Mutations in a nanobody against a Marasmiineae DRBM domain

The binder covers a stretch of β-sheet and the adjoining helix on a DRBM domain-containing protein from Marasmiineae. The sheet presents valine, isoleucine and threonine side chains with charged residues among them, and the helix presents glutamine and tyrosine. All structures and outcomes here are computed predictions, untested by experiment.

Target sequence: MPANNANNVGTSGLNNYLQGKNRLDAVSWVESRSGPPNDPTWTMTCKIDGEVRGIGTGSQKHVAKDAAANQVLAYLKG

Starting nanobody (VHH) sequence: EVQLVESGGGLVQPGGSLRLSCAASGRTFSISLNGWFRQAPGKGRELVASILYDRNGTYYPDSVEGRFTISRDNAKRMVYLQMNSLRAEDTAVYYCAAVVEEPDGEVSFYWGQGTQVTVSS

The two are predicted to dock like this:
Amino acid sequence: MPANNANNVGTSGLNNYLQGKNRLDAVSWVESRSGPPNDPTWTMTCKIDGEVRGIGTGSQKHVAKDAAANQVLAYLKG
Amino acid sequence: EVQLVESGGGLVQPGGSLRLSCAASGRTFSISLNGWFRQAPGKGRELVASILYDRNGTYYPDSVEGRFTISRDNAKRMVYLQMNSLRAEDTAVYYCAAVVEEPDGEVSFYWGQGTQVTVSS
């Protein structure tokens, strides 16, 4: 495989993978935020069929979500 | 509720190794995922390893792949991070984390207080 790009990684990559299998309905997300207001940490948890499969963190929600999605992609493709 | 306590941090030279330990207590049978995160000064927390409760799913970002190994001993309620070939950029506070699934489908996140790892020549 060539180097990863935005369509193969992160949230977009996960959605594309699941859509290709007609399984977008399997994914759900749980979000939370912690830390002081001027230095927050977002935590995003990704579930597949109701089971936790990945967790990511970041200063912005989309960063945390992309990190979690990469874990789930690795799980699904493994 | 889950309580997590990290240990094993310290000062090590580049190329060295450390093994971090995380003791879990409380409702540990509800843990769905364990992770190790790190936070360097001026940066956000980043995941460096995770393990699903069934131990068949581990994940590492490229920055530590091949150097770090997460493991879990459910009988002892312990999670470990073996860190090999350490580099200066691995210097950070390392946090153990647990994701707990609640009966209503929500999740709870638990963090330890962290253990400092310093890699310096």

Numbering is sequential along each chain and follows no antibody scheme. Mutations are always in the binder, and each trial modifies and is compared with the best design so far, initially the starting nanobody.

Trial 1. Y59->E + F109->K replaces two aromatic residues with charged ones. Y59 in CDR2 rests on target N70 and Q71, and F109 in CDR3 on target T43 and I55. The pair is likely a large setback for binding. The model cannot place the variant reliably, perhaps because both sites shield charges from water without offering a counter-charge.

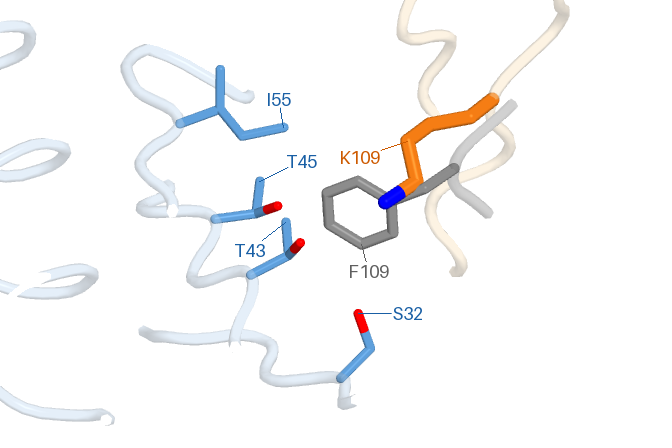
F109->K near target T43 and I55, with the old side chain gray, the new one orange and target residues blue. Each close-up shows one of several predicted models, with close polar atoms joined by dashes; the discussion ignores those that don't recur across predictions.

Trial 2. L33->I + S50->G + Y53->N spans CDR1 and CDR2. L33 lies against target V52, G54 and I55, S50 hydrogen-bonds to target Q71, and Y53 has no consistent partner. Predicted binding worsens, and the binder's position becomes uncertain. Isoleucine preserves hydrophobicity but branches nearer the backbone, so shape may matter at 33, although the other mutations could be responsible.

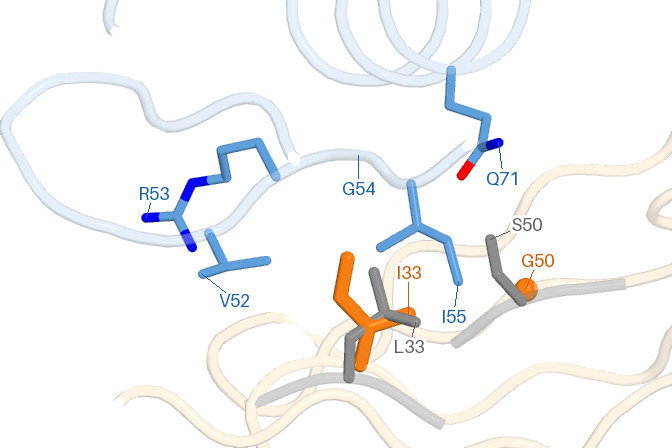
L33->I and S50->G near target V52, G54, I55 and Q71.

Trial 3. S32->Y + Y59->R + V107->F alters residues touching target V52, N70/Q71 and V30/T45, respectively. In the predictions, the combination appears to compromise binding severely. No dependable complex emerges. Rings at 32 and 107 may crowd the sheet, and position 59 again trades its ring for a charge.

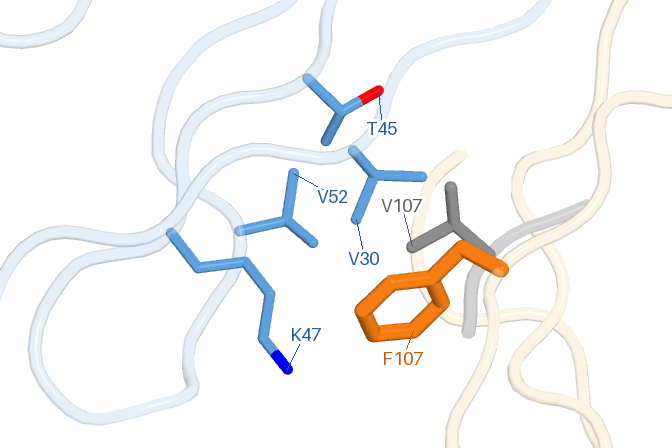
V107->F near target V30, T45 and K47.

Trial 4. S32->G + G105->R removes the CDR1 side chain touching target V52 and adds one in CDR3, where G105 makes a backbone hydrogen bond to target K47. Placed in the best design so far, the pair leaves predicted binding about where it was and is not retained. G32 only grazes the valine, while R105 keeps the bond, which needs no particular side chain. Binder Y59 gains contact with target A74 as binder E101 loses its salt bridge to target K47, changes that may offset each other.

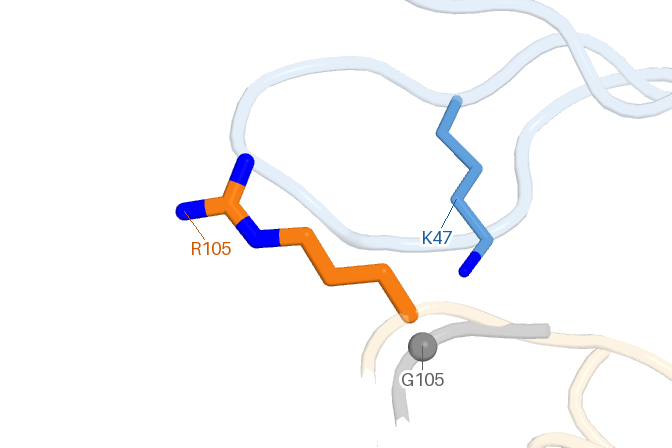
G105->R beside target K47.

Trial 5. L33->F + Y59->E changes the leucine over target V52, G54 and I55 and the tyrosine over target N70 and Q71. Incorporating both is expected to reduce affinity sharply. The binding mode is unresolved. Phenylalanine may be too bulky here, but Y59->E also appears in trial 1 and could account for the loss.

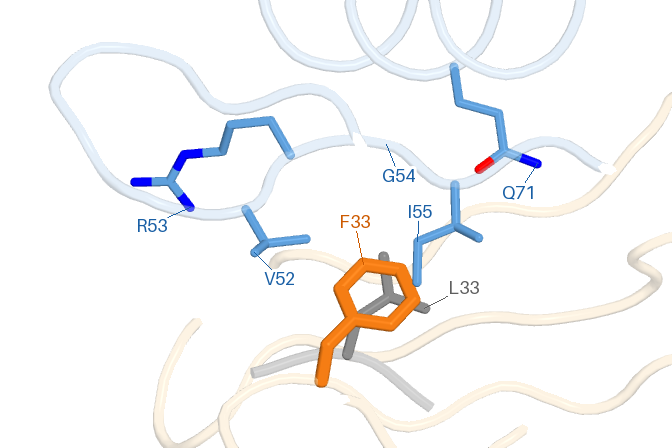
L33->F near target V52, G54 and I55.

Trial 6. S50->G + F109->G removes the hydroxyl bonded to target Q71 and the ring covering target T43 and I55. The computed outcome is a steep decline in binding, with no reliable placement. Glycines leave empty space and loosen the backbone, either of which might unsettle the interface.

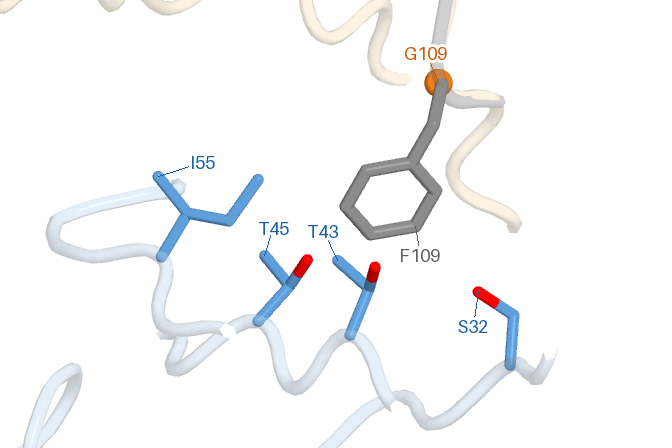
F109->G near target T43 and I55, with the variant laid onto the earlier design's pose.

Trial 7. L33->E + G105->E + F109->Q affects the contacts with target V52/G54/I55, K47 and T43/I55, respectively. The set is likely a major setback, and the model finds no convincing complex. A carboxylate at 33 would face nonpolar surface, a plausible cost that any attraction between E105 and the target lysine may not repay.

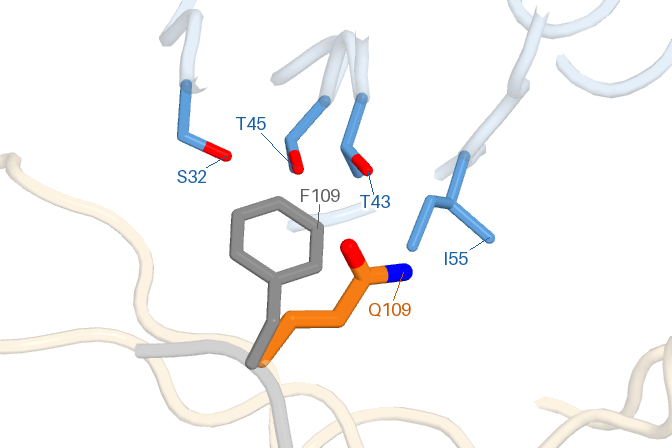
F109->Q near target T43 and I55, with the variant laid onto the earlier design's pose.

Trial 8. S32->I + L52->N enlarges the serine beside target V52 and makes polar the CDR2 leucine touching target R53 and Y75. Modelled binding worsens greatly, leaving the orientation uncertain. Leucine can lie against an arginine's aliphatic stem and a tyrosine ring, a role for which the shorter asparagine seems poorly suited. Crowding at 32 may contribute.

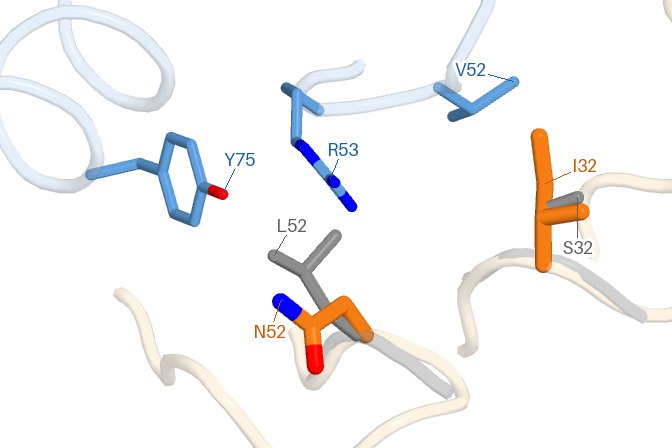
L52->N and S32->I near target V52, R53 and Y75, with the variant laid onto the earlier design's pose.

Trial 9. L52->F + E101->Y + E106->I changes the leucine against target R53 and Y75 and two CDR3 glutamates. E101 forms a salt bridge with target K47, touches target V52 and sits near the like-charged target E51, while E106 brushes target V30 and K47. The modelling suggests that this compromises binding, and it yields no trustworthy arrangement. Removing both acids near the lysine may be costly, as may a rigid ring at 52.

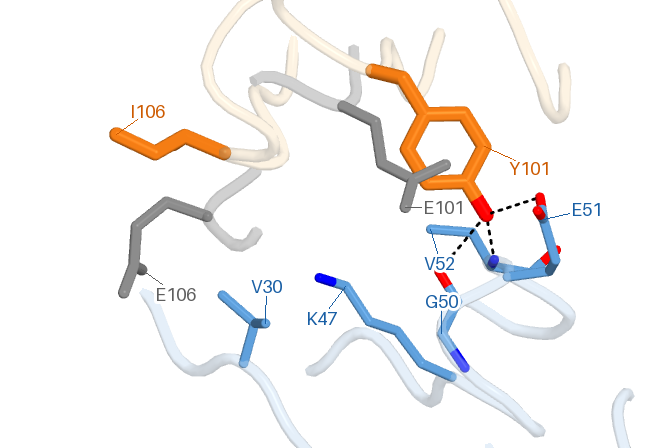
E101->Y and E106->I near target V30, K47, E51 and V52.

Trial 10. L33->H + S50->H + L52->V alters residues contacting target V52/G54/I55, Q71 and R53/Y75, respectively. Placed in the best design so far, it shifts predicted binding very unfavorably. The binder has no well-defined position. Two polar rings may fit badly where sheet meets helix, and valine has less reach than leucine.

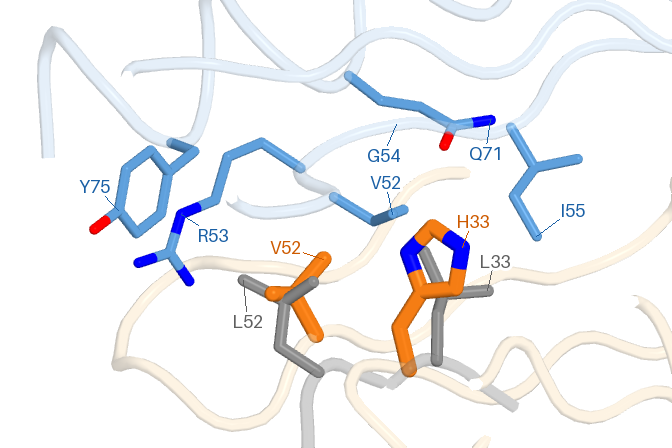
L33->H and L52->V near target V52, R53, I55 and Y75.

Trial 11. G57->R + E101->D adds a side chain at a CDR2 position with no regular contact and shortens the acid paired with target K47. Incorporating the pair is predicted to boost affinity, and it is carried forward. R57 lies on target Y75 and hydrogen-bonds to its backbone, a likely source of gain because arginine can both cover a ring and donate to a carbonyl. D101 keeps the salt bridge and remains near target E51, but leaves target V52. Binder D54 and Y59 gain contacts with target R53 and A74, respectively. Binder S50 loses its bond to target Q71, which therefore seems dispensable.

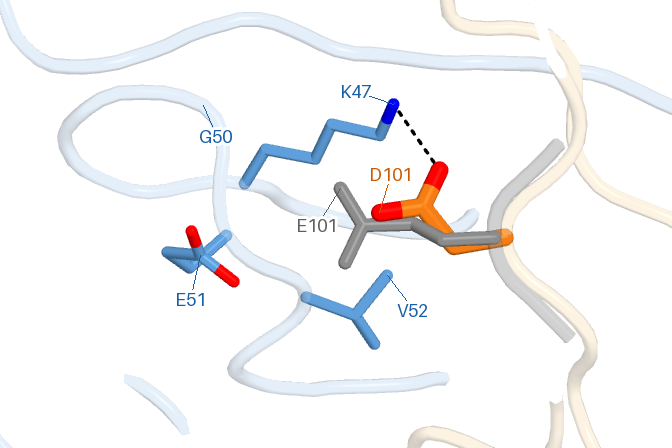
E101->D near target K47, E51 and V52.

Trial 12. D104->E + E106->S + F109->T lies wholly in CDR3. D104 has no steady partner, E106 grazes target K47, and F109 covers target T43 and I55. The computed outcome is a large improvement in binding, and all three are retained. E104 remains free, S106 still grazes the lysine, and T109 only brushes target T43, T45 and I55. These contacts do not explain the gain. Threonine's preference for extended backbone might help shape the loop, and a ring at 109 is evidently not required.

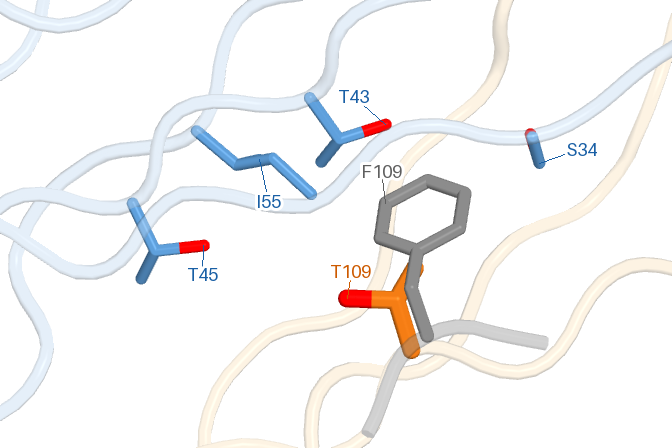
F109->T near target T43, T45 and I55.

Trial 13. N56->G + G105->Y + S106->E changes a CDR2 residue without lasting contacts, the glycine whose backbone bonds to target K47, and the serine skimming that lysine. The set is likely a wash for binding and is not adopted. G56 stays free, Y105 lightly touches target V30 and K47, and the backbone bond now comes from E106. One bond apparently substitutes for the other.

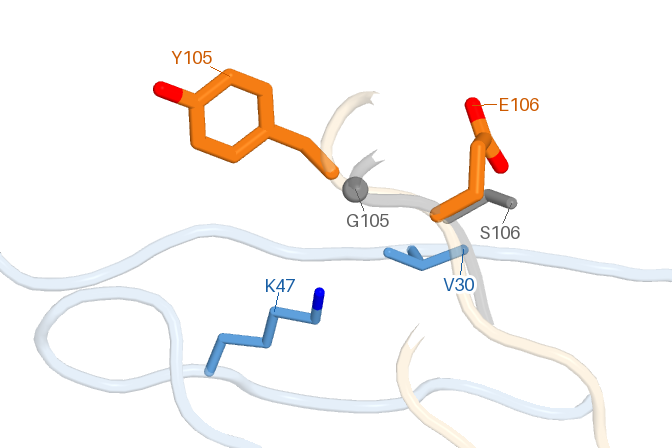
G105->Y and S106->E near target V30 and K47.

Trial 14. Y59->F + D101->Y + T109->L replaces the tyrosine on target N70, Q71 and A74, the aspartate paired with target K47, and the threonine skirting target T43, T45 and I55. Predicted binding worsens. F59 keeps the same partners, L109 settles on target T43 and I55, and Y101 hydrogen-bonds to target E51 and the backbone of V52, which it also rests against. However, both the salt bridge and binder G105's backbone bond to target K47 disappear, and releasing that lysine may outweigh the added packing.

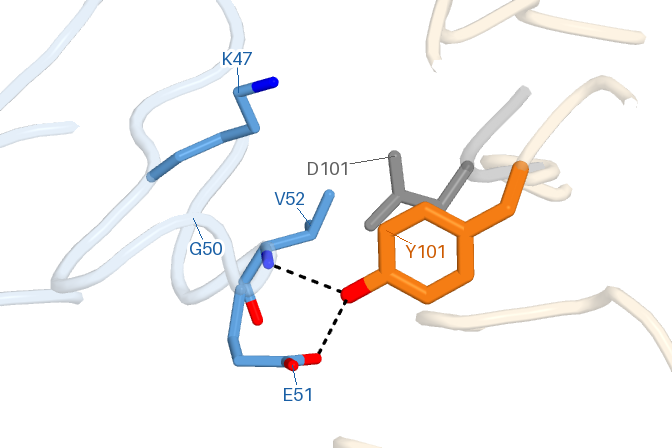
D101->Y near target K47, E51 and V52.

Trial 15. S30->G + V99->L + G105->H changes a CDR1 serine with no consistent contact, the CDR3 valine on target V52 and I55, and the glycine bonded to target K47. In the predictions, this appears to boost binding, and all three are kept. G30 stays free, L99 touches only target V52, and H105 packs against and hydrogen-bonds to target S28.

The binder's framework contacts also shift. R45 moves its backbone bond from target T57 to S34, and L47 gains a backbone bond to target T57 and contact with target I55. Binder L33 and F37 lose target G54 and I55, respectively. The gain may reflect this reseating as much as the histidine's new contact.

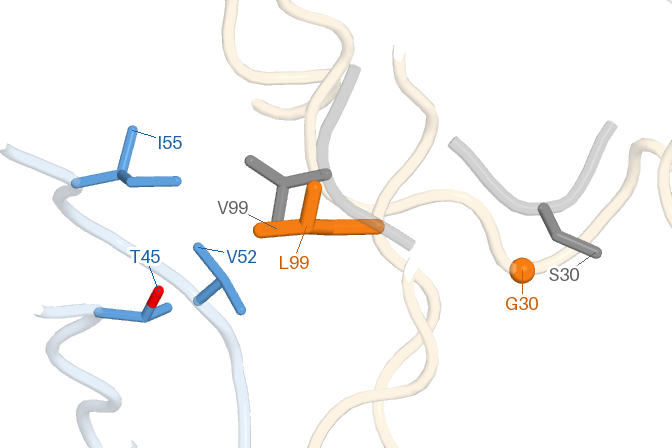
V99->L and S30->G, with target T45, V52 and I55.

Trial 16. L52->F + R55->W + Y59->N falls within CDR2. L52 touches target R53 and Y75, R55 rests on target Y75 and bonds to the backbone of target Y75 and G78, and Y59 touches target Q71. Placed in the best design so far, the set shifts modelled binding strongly for the worse. F52 leaves the tyrosine for target V52, R53 and G54, W55 keeps the packing but neither bond, and N59 still reaches the glutamine. Binder D54 loses target Y75 and binder L33 loses target V52. A weakened hold around the target tyrosine is the probable cause.

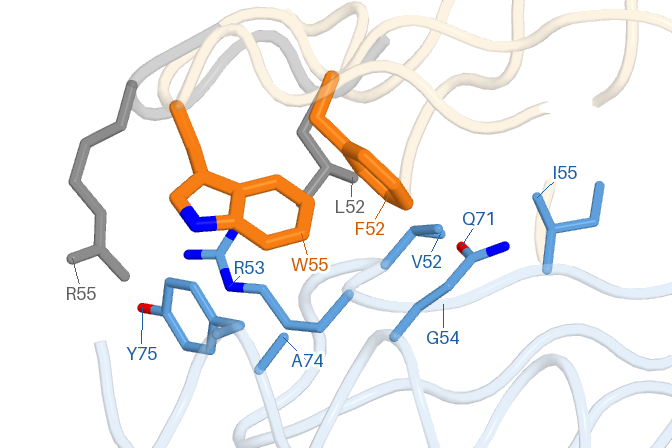
L52->F and R55->W near target V52, R53, G54 and Y75.

Trial 17. L33->V + L52->D + R57->P alters the leucines on target V52/I55 and R53/Y75, and the arginine that now covers target Y75 and bonds to the backbone of target A74. Incorporating these is expected to reduce affinity greatly, and no credible complex results. Both leucine sites lose nonpolar surface, and proline cannot supply arginine's hydrogen bond. Any pairing of D52 with the target arginine seems insufficient to compensate.

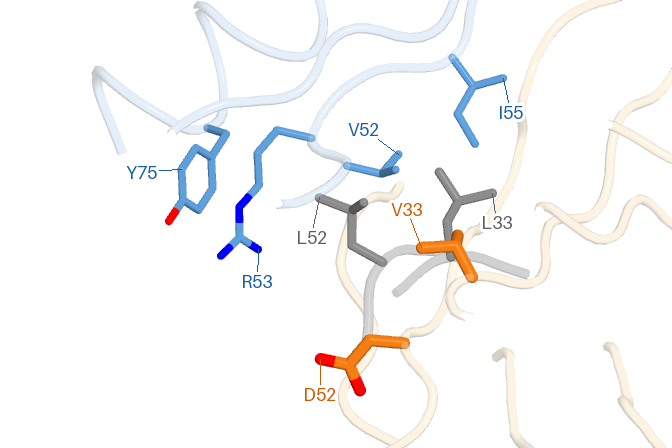
L33->V and L52->D near target V52, R53, I55 and Y75.

Trial 18. L52->G + R55->N + D101->I changes both the leucine on target R53/Y75 and the arginine bonded to target Y75/G78. It also replaces D101, which now touches target K47 and E51, salt-bridges the former and bonds to the backbone of target V52. The computed outcome is a severe decline, with the binder's placement unresolved. The helix contacts and the charge pair are probably weakened together.

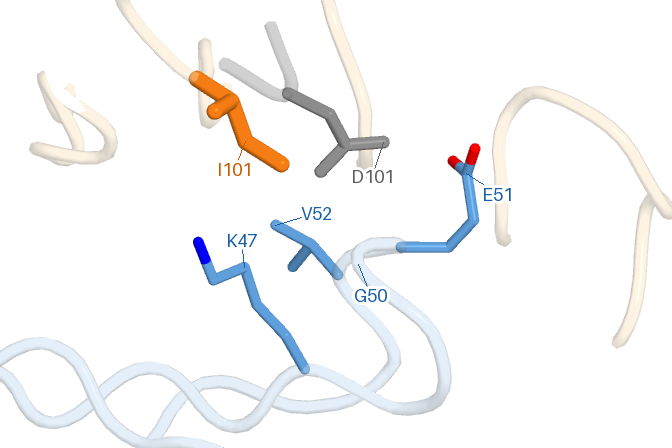
D101->I near target K47, E51 and V52.

Trial 19. S32->K + S106->T changes one serine that grazes target V52 and another whose backbone now bonds to target K47. The pair is likely a large setback for binding. K32 only brushes target E51 and V52, and T106 keeps the bond, so local contacts explain little. Binder L33, F37, R45 and L47, however, largely revert to their contacts from before trial 15, suggesting that added bulk undoes that seating.

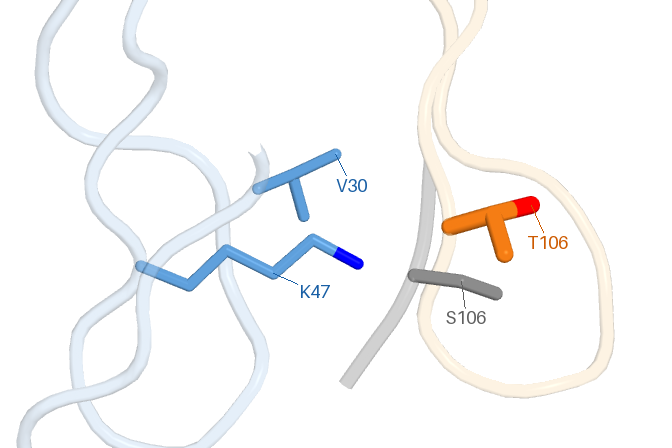
S106->T near target V30 and K47.

The best design overall comes from trial 15 and carries S30->G + G57->R + V99->L + E101->D + D104->E + G105->H + E106->S + F109->T. Its interface is modelled with confidence, and its predicted binding is far better than the starting nanobody's.

Final sequence: EVQLVESGGGLVQPGGSLRLSCAASGRTFGISLNGWFRQAPGKGRELVASILYDRNRTYYPDSVEGRFTISRDNAKRMVYLQMNSLRAEDTAVYYCAALVDEPEHSVSTYWGQGTQVTVSS

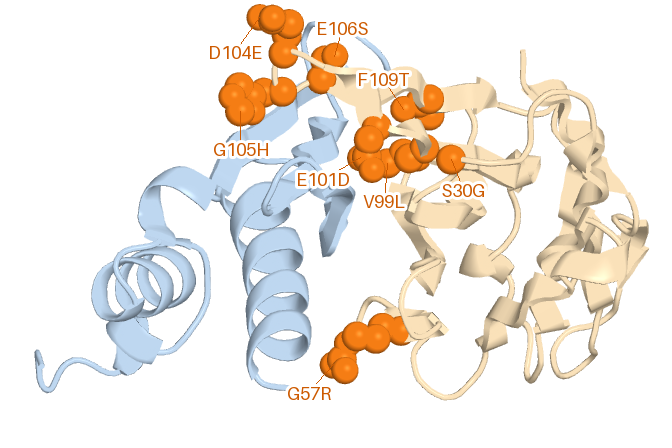
The final complex, with the target pale blue, the binder pale orange and side chains that differ from the start as orange spheres.

The predictions favor a nonpolar center with polar anchors on either side, though no trial isolates a single mutation. At the center, binder L33 and L99 cover target V52, L33 also covers target I55, and binder L52 spans target R53 and Y75. Every variant replacing L33 or L52 fares worse, even with another hydrophobic residue, so leucine's shape seems to matter.

At the helix, the predictions favor arginines at binder 55 and 57, which lie on target Y75 and bond to the nearby backbone. Binder D54 pairs with target R53 and bonds to target Y75, and binder Y59 rests on target Q71. On the sheet, target K47 is best met by an acid at binder 101, with backbone bonds from binder E102 and S106. Binder H105 reaches target S28, and framework R45 and L47 make backbone bonds to target S34 and T57.

Small residues at binder 32 and threonine at 109 suit the modelled interface. The predictions argue against bulk at 32, a charge at 59, a nonpolar or aromatic replacement for the acid at 101, and removal of the arginines beside target Y75.